Substitutions at the interface of a minibinder and a cupin protein

The starting design is a 68-residue, four-helix minibinder modelled against a cupin type-2 domain-containing protein from Pseudomonadota. Nothing here is measured in an assay: the structures and all effects on binding are computed predictions.

Target: MAKQATHYIWSDLPSEHLRGSITRRFVTSETVMVGEVKFRKGDTVPRHSHPNEQFTHVISGALKFAFGDEGEQEIVVGAGGIVVIPSGLPHSVEALEDTLEYDIFNPPRQDWIDPASGFLRG

Starting design: MTEREEFLKDLLELYEDYKENGDKNFEELFLKLAEKYMKSERGAAVFEFVFFREPSLEEFKEFLDKIS

Predicted complex (target, then binder):
């Protein structure tokens, strides 16, 4: 089978409505996932971790990250900023403003694709 | 009862209470219950499905069947 490029338009992709006011859509290849995530000011994600390495690129707004088991490293990522989150590093997030950001994961988040299969791998 | 089976039983009870009585303390209780699992891929999947997607009780029970 010949290799082919695939073109997506974000606005055509299904949008998931998550807890709070968070919305999300994603595109994945075999090895990399890109997520488009929108926060309303005040939305939070409690401390969690995953084996996927993550880049978070903030396009507009600002996110306050707290990293580590005790939230000991805090970084505010505003528009134009990018943070690299190593595999397994616990993090929590607070949206300081309405925020548009893109996450890049390697490997893809299987729990976003199908939570049951993500659980069974663990 | 295995540790996994006990966790899933406790999680089901918590989720049933949440759907019947509302959102008052769910986040706090969920995070306490899931604390042991939050650092693993398994925990990430539970966090994603239960906390973020907020399934119906029917969907939640289907999830438990799939992973049991």
């Amino acid at each position: 089978m010949a290799k082919q490029a695939t073109h997506y338009i974000w606005s055509d992709l299904p949008s998931e409505h998550l807890r709070g006011s968070i919305t999300r859509r994603f595109v994945t290849s075999e090895t990399v996932m890109v997520g488009e995530v929108k926060f309303r000011k005040g939305d939070t994600v409690p401390r969690h971790s995953h084996p996927n390495e993550q880049f978070t690129h903030v396009i507009s707004g600002a996110l306050k990250f707290a990293f580590g088991d005790e939230g000991e490293q805090e970084i505010v990522v505003g528009a134009g900023g990018i943070v690299v989150i190593p595999s397994g590093l616990p993090h929590s997030v607070e949206a300081l403003e309405d925020t548009l950001e893109y996450d890049i994961f390697n490997p893809p988040r299987q729990d976003w694709i199908d939570p049951a299969s993500g659980f069974l791998r663990g | 009862m295995t540790e996994r089976e006990e966790f899933l039983k406790d999680l089901l009870e918590l989720y049933e209470d949440y759907k019947e009585n509302g959102d008052k303390n769910f986040e706090e209780l969920f995070l306490k219950l899931a604390e042991k699992y939050m650092k693993s891929e398994r925990g990430a999947a539970v966090f994603e499905f239960v906390f973020f997607r907020e399934p119906s009780l029917e969907e939640f029970k289907e999830f438990l069947d799939k992973i049991s």

The binder sits mainly on its third helix. Its Phe47 and Phe51 rest on target Pro46, and its Phe52 on target Leu18, Arg19 and Val45. Binder Glu48 and Arg53 form salt bridges with target Arg24 and Glu16, respectively. Helices 3 and 4 together cover target Pro115, Ala116 and Phe119. Each trial makes substitutions in the parent, the best binder so far.

1. A45L + I67V lowers predicted affinity. In the parent, Ala45 lies against target Gly118 and Phe119, and Ile67 against target Ala116, Phe119 and Leu120. The variant cannot be placed reliably. Leucine may crowd a tight site, or valine leave a gap, but their effects cannot be separated.

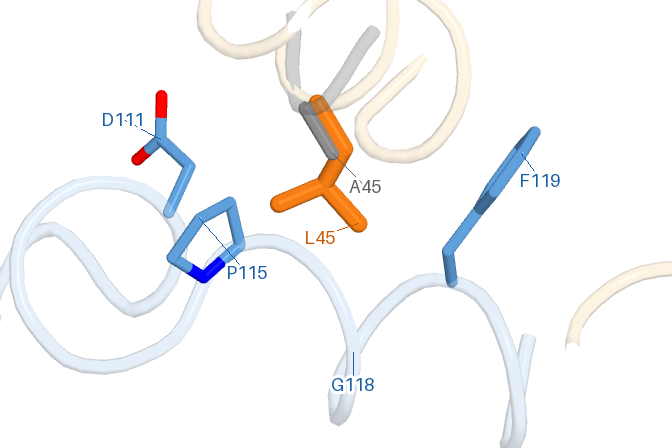
A45L near target Gly118 and Phe119, with the old side chain gray, the new one orange and target residues blue. The close-ups each come from a single predicted structure, whose polar contacts are dashed; a bond that most other predictions lack is treated as absent in the text.

2. E48Q is expected to give a weaker binder. The parent's Glu48 pairs with target Arg24 while lying close to the like-charged target Asp111. Glutamine has a similar shape but no charge, and no dependable binding mode emerges. The salt bridge apparently matters more than relief from repulsion.

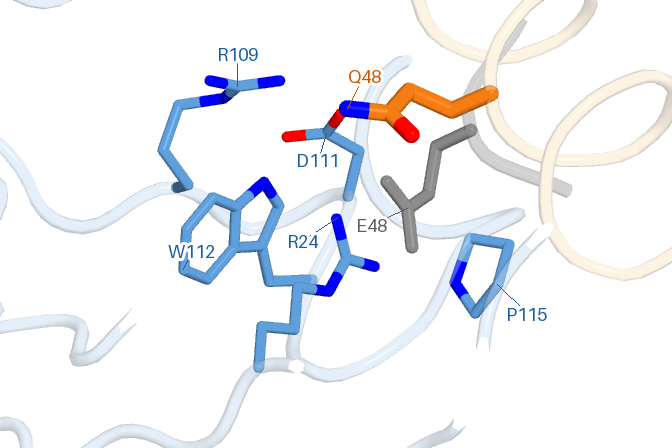
E48Q with target Arg24, Arg109 and Asp111.

3. F26W + E48A + R53L is predicted to destabilize the complex. Binder Phe26, in helix 2, has no lasting target contact, whereas the other substitutions remove the charges that pair with target Arg24 and Glu16. Those losses are plausible causes, although the variant's placement is uncertain.

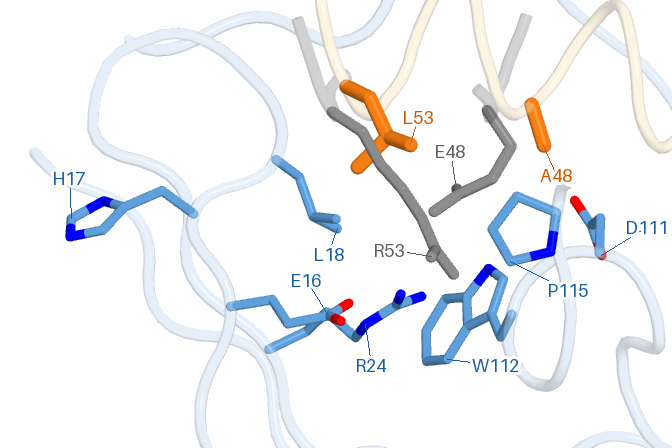
R53L and E48A with target Glu16, Arg24 and Asp111.

4. With F52M, predicted affinity rises, and the variant becomes the parent. Methionine keeps phenylalanine's packing against target Leu18, Arg19 and Val45 and its backbone hydrogen bond with Arg19. Elsewhere, binder Glu27 reaches target Pro46, while binder Lys39 loses its salt bridge to target Asp69. A flexible chain may fit more easily than a ring, but the unchanged local contacts do not establish this.

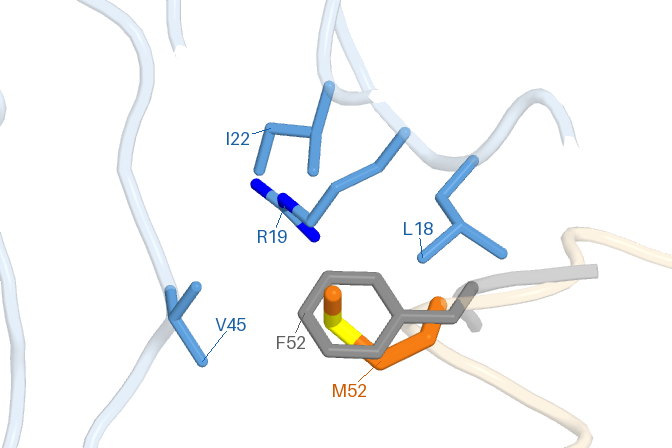
F52M beside target Leu18, Arg19 and Val45.

5. E48R makes predicted affinity fall sharply. The acid that pairs with target Arg24 becomes a longer, positive side chain, and the binder has no well-defined position. Repulsion from that arginine probably outweighs any attraction to target Asp111.

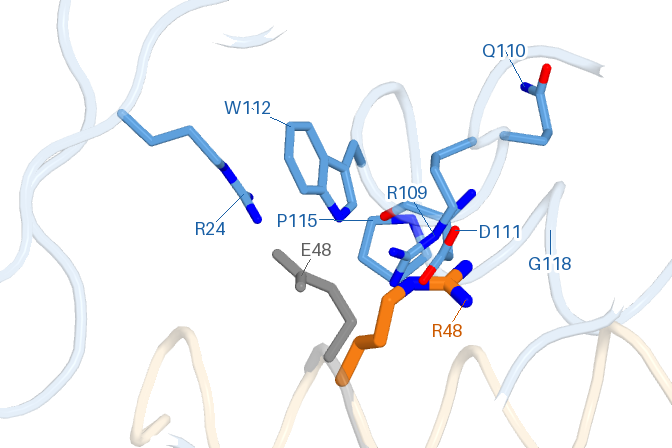
E48R, overlaid on the parent's pose, with target Arg24, Arg109 and Asp111.

6. M38Y + F51Y + E54Q is predicted to stabilize the complex, and all three substitutions carry forward. In the loop before helix 3, Met38 touches target His48; Tyr38 instead lies against target Arg47 and Pro90 and hydrogen-bonds to target Asp69, still bonding to target Ser49. Binder Tyr51 adds packing against target Arg19 and Pro46, and binder Gln54 stays against that arginine. Tyrosine's ring and hydroxyl seem suited to these partly polar surfaces, though no single substitution can take the credit.

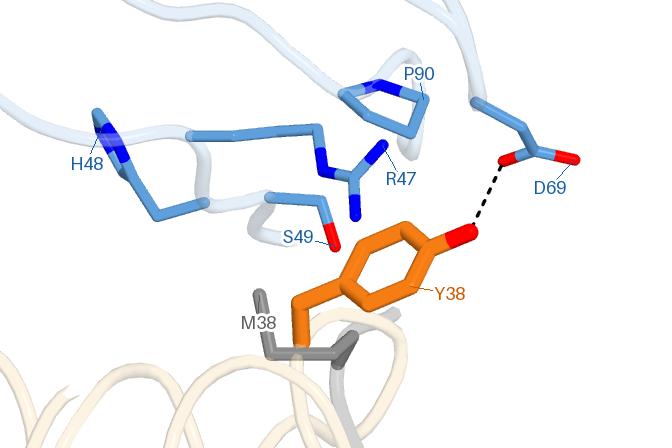
M38Y among target Arg47, Ser49, Asp69 and Pro90.

7. F47L is expected to give a much weaker binder. The parent's Phe47 spans target Val45, Pro46 and His48, while the leucine variant finds no convincing orientation. In this parent, the smaller side chain may cover that patch too poorly.

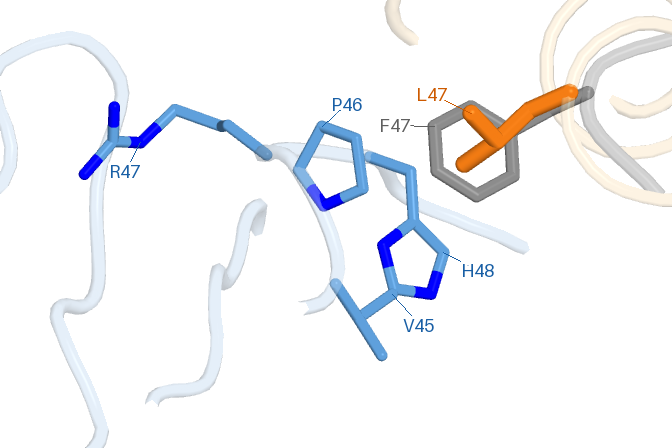
F47L beside target Val45, Pro46 and His48.

8. With E41I + Y51F, predicted affinity falls steeply. Binder Glu41, at the start of helix 3, rests on target Pro51, whereas isoleucine only grazes target Gly118 and Phe119. Binder Phe51 keeps the backbone hydrogen bond to target Arg19 but loses tyrosine's packing. Helix 1 also loses packing against target Phe119, suggesting that the whole binder shifts.

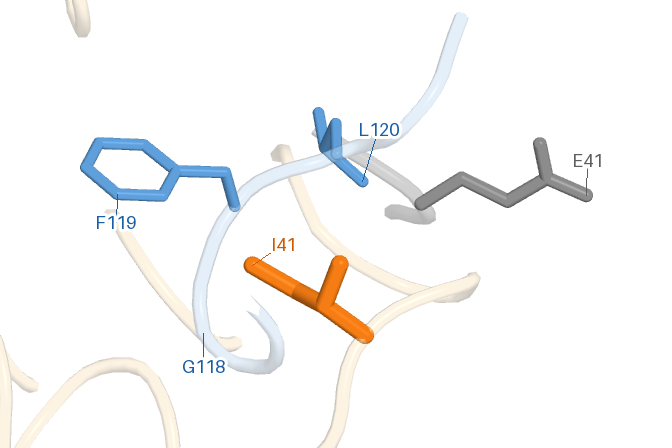
E41I near target Gly118 and Phe119, with the parent overlaid on the variant's pose.

9. E35D + I67Y is predicted to destabilize the complex greatly. Both positions keep their partners: Asp35 in helix 2 pairs with target Arg47, and Tyr67 in helix 4 meets target Ala116, Phe119 and Leu120. Binder Arg42, however, loses its hold on target Phe119. The bulkier tyrosine may disturb this region, but the contacts do not readily explain so large an effect.

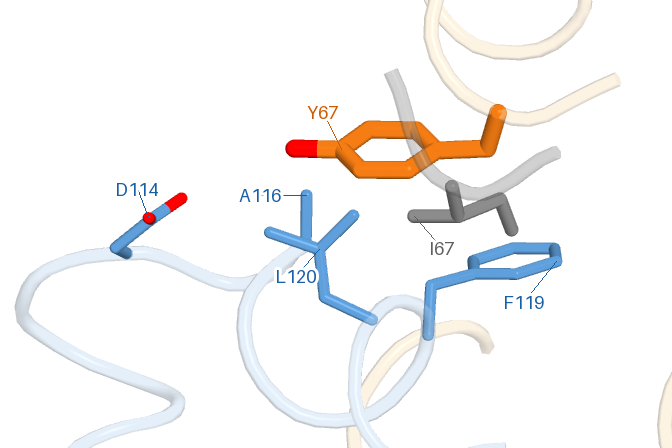
I67Y with target Ala116, Phe119 and Leu120.

10. E48N lowers predicted affinity. Asparagine hydrogen-bonds to target Arg24 and the backbone of target Asp111, but cannot form glutamate's salt bridge. Neutral hydrogen bonds appear to be an incomplete replacement for the charge pair.

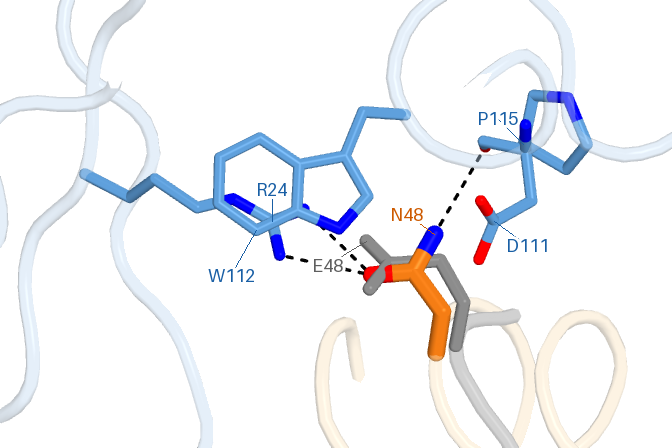
E48N with target Arg24, Asp111 and Trp112.

11. The L11Q + F63I variant is expected to be a far weaker binder. In helix 1, Leu11 brushes target Phe119, while glutamine makes no persistent contact. In helix 4, Ile63 keeps phenylalanine's contact with target Ala116 but trades target Pro115 for Phe119. Binder Leu8 and Arg42 also stop packing against target Phe119, so poorer coverage of this nonpolar patch may be responsible.

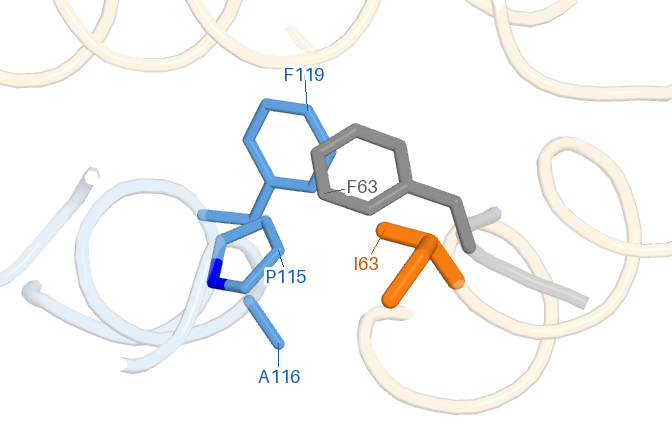
F63I beside target Pro115, Ala116 and Phe119.

12. R53Y + Q54L brings a large fall in predicted affinity. The parent's Arg53 pairs with target Glu16 and hydrogen-bonds to the backbone of target Trp112, while its Gln54 rests on target Arg19. The variant's position is unresolved. Tyrosine cannot supply arginine's charge, a likely cost, though leucine may contribute too.

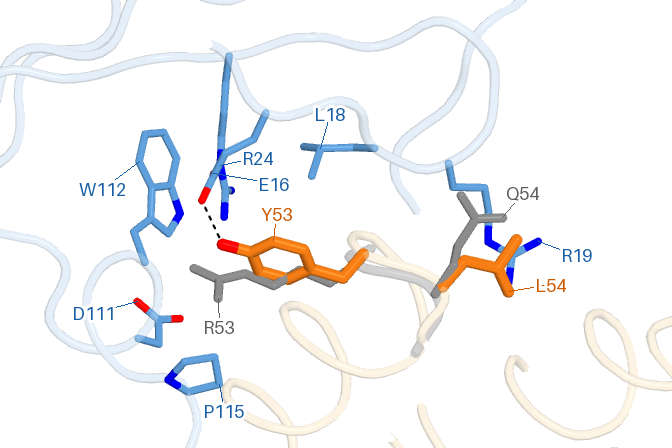
R53Y and Q54L with target Glu16, Arg19 and Trp112.

13. E35S + E48K is predicted to destabilize the complex severely. The parent's acids pair with target Arg47 and Arg24, respectively. Serine removes one charge and lysine reverses the other, and no reliable arrangement results. This agrees with trial 5 in disfavoring a positive residue at binder position 48.

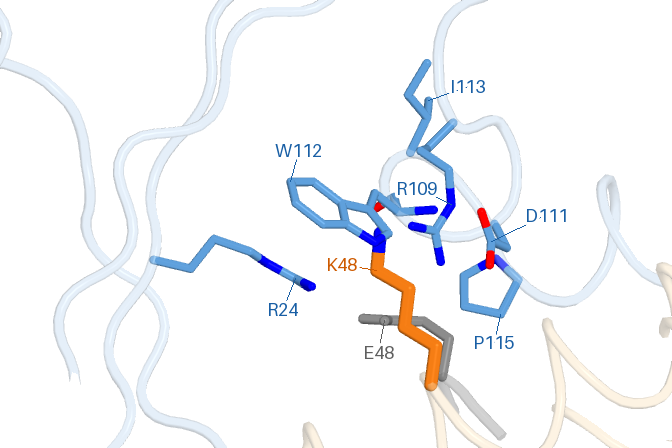
E48K, overlaid on the parent's pose, with target Arg24, Arg109 and Asp111.

14. With F49A + V50A, predicted affinity falls markedly. Binder Phe49 lies against target Pro115, while binder Val50 has no regular target partner. The variant cannot be positioned with confidence. Shortening both may remove interface packing and internal support for helix 3.

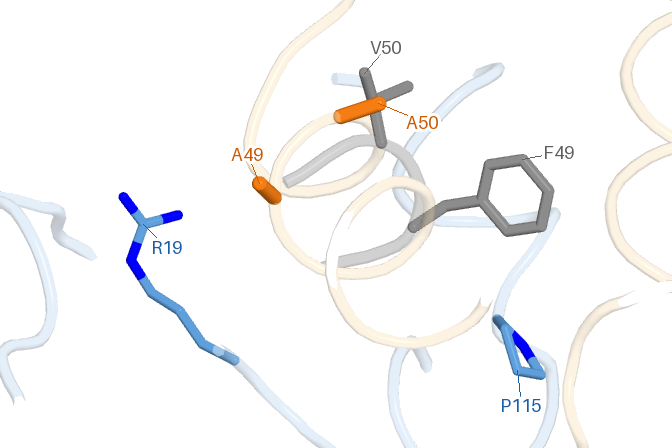
V50A and F49A with target Arg19 and Pro115.

15. F49M + R53I + I67A is expected to yield a much weaker binder. Met49 of the binder still meets target Pro115 and adds target Phe119. Binder Ile53 also touches that proline but loses arginine's bonds to target Glu16 and Trp112. Binder Ala67 only skims target Leu120, giving up isoleucine's broader contact. Both polar and nonpolar losses may contribute.

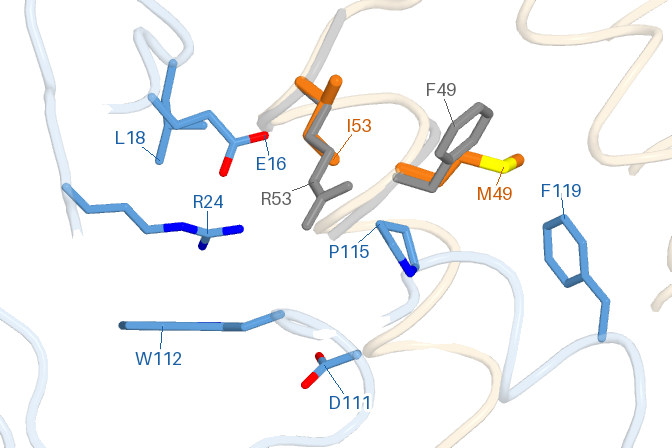
R53I and F49M with target Glu16, Trp112, Pro115 and Phe119.

16. L8P is predicted to destabilize the complex. The parent's Leu8 rests on target Phe119, a contact that proline does not maintain. Lacking a backbone amide hydrogen, proline may also distort helix 1.

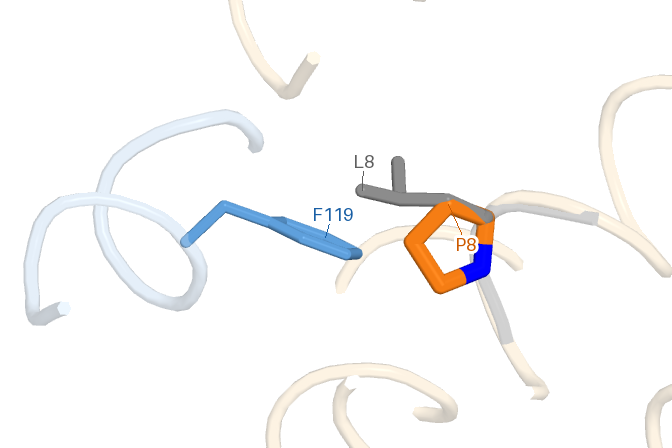
L8P near target Phe119.

17. A44P + M52D + F63R sharply lowers predicted affinity. The parent's Ala44 lightly touches target Ser49, His50 and Asp111, its Met52 lies on target Leu18, and its Phe63 on target Pro115 and Ala116. The variant has no trustworthy placement. A proline within helix 3, or either new charge facing a nonpolar surface, could be responsible.

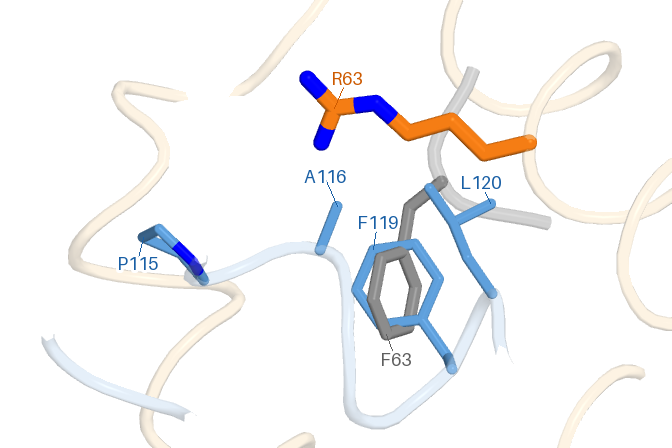
F63R with target Pro115, Ala116 and Phe119.

18. With F47L + E48D, predicted affinity rises greatly, and the variant becomes the parent. Binder Leu47 keeps contact with target Pro46 and His48 but leaves Val45. Binder Asp48 preserves the salt bridge to target Arg24 and, though still near target Asp111, no longer presses against it. Binder Lys39 gains a backbone hydrogen bond to target Ser49, and binder Ala44 meets target His48. Since F47L alone is strongly unfavorable in the same parent, its effect depends on its neighbor. Two smaller side chains may let helix 3 settle differently, but E48D is not tested alone.

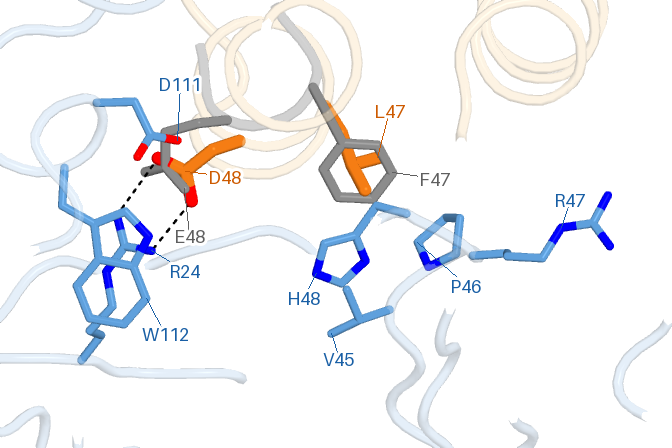
E48D and F47L with target Arg24, Pro46, His48 and Asp111.

19. R53F + F63L is expected to give a far weaker binder. The parent's Arg53 pairs with target Glu16 and bonds to the backbones of target Asp111 and Trp112; phenylalanine can do neither. Leucine also offers less surface than binder Phe63 to target Pro115 and Phe119. With the variant's orientation uncertain, either loss could matter.

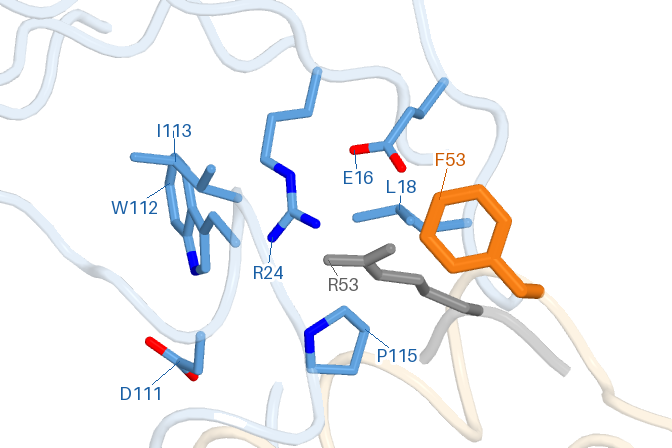
R53F, overlaid on the parent's pose, with target Glu16, Asp111 and Trp112.

The best design comes from trial 18 and carries M38Y + F47L + E48D + F51Y + F52M + E54Q. It is expected to be a much stronger binder than the starting design, and its interface is confidently modelled.

Final design: MTEREEFLKDLLELYEDYKENGDKNFEELFLKLAEKYYKSERGAAVLDFVYMRQPSLEEFKEFLDKIS

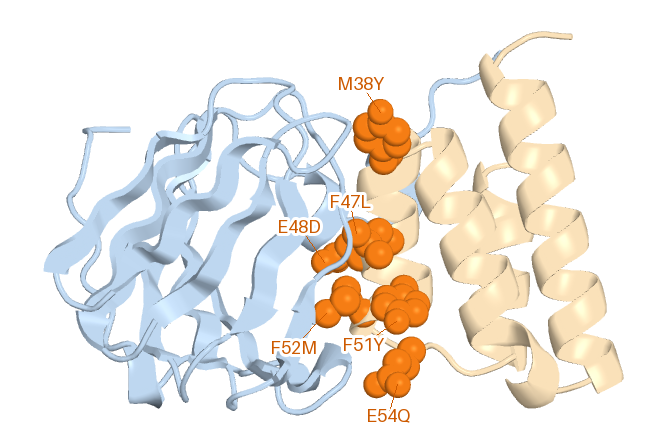
The final complex, with the target pale blue, the binder pale orange and side chains that differ from the start as orange spheres.

The predictions favor a binder whose third helix presents an acid at position 48 to target Arg24 and an arginine at 53 to target Glu16 and nearby backbone. The preferred pairing is binder Asp48 with Leu47; when the binder has Glu48, phenylalanine does much better at 47. Methionine at 52 suits target Leu18. Tyrosines at 38 and 51, favored as a group with Gln54, lie against target Arg47 and Arg19 and nearby prolines. The target's Pro115, Ala116 and Phe119 appear best covered by nonpolar binder residues, including Leu8, Phe49, Phe63 and Ile67, although most evidence here comes from combined substitutions.

The predictions disfavor a neutral or positive residue at binder position 48 and proline in the contacting helices. They also disfavor every tested combination that replaces binder Arg53 or alters the side chains at 49, 63 or 67.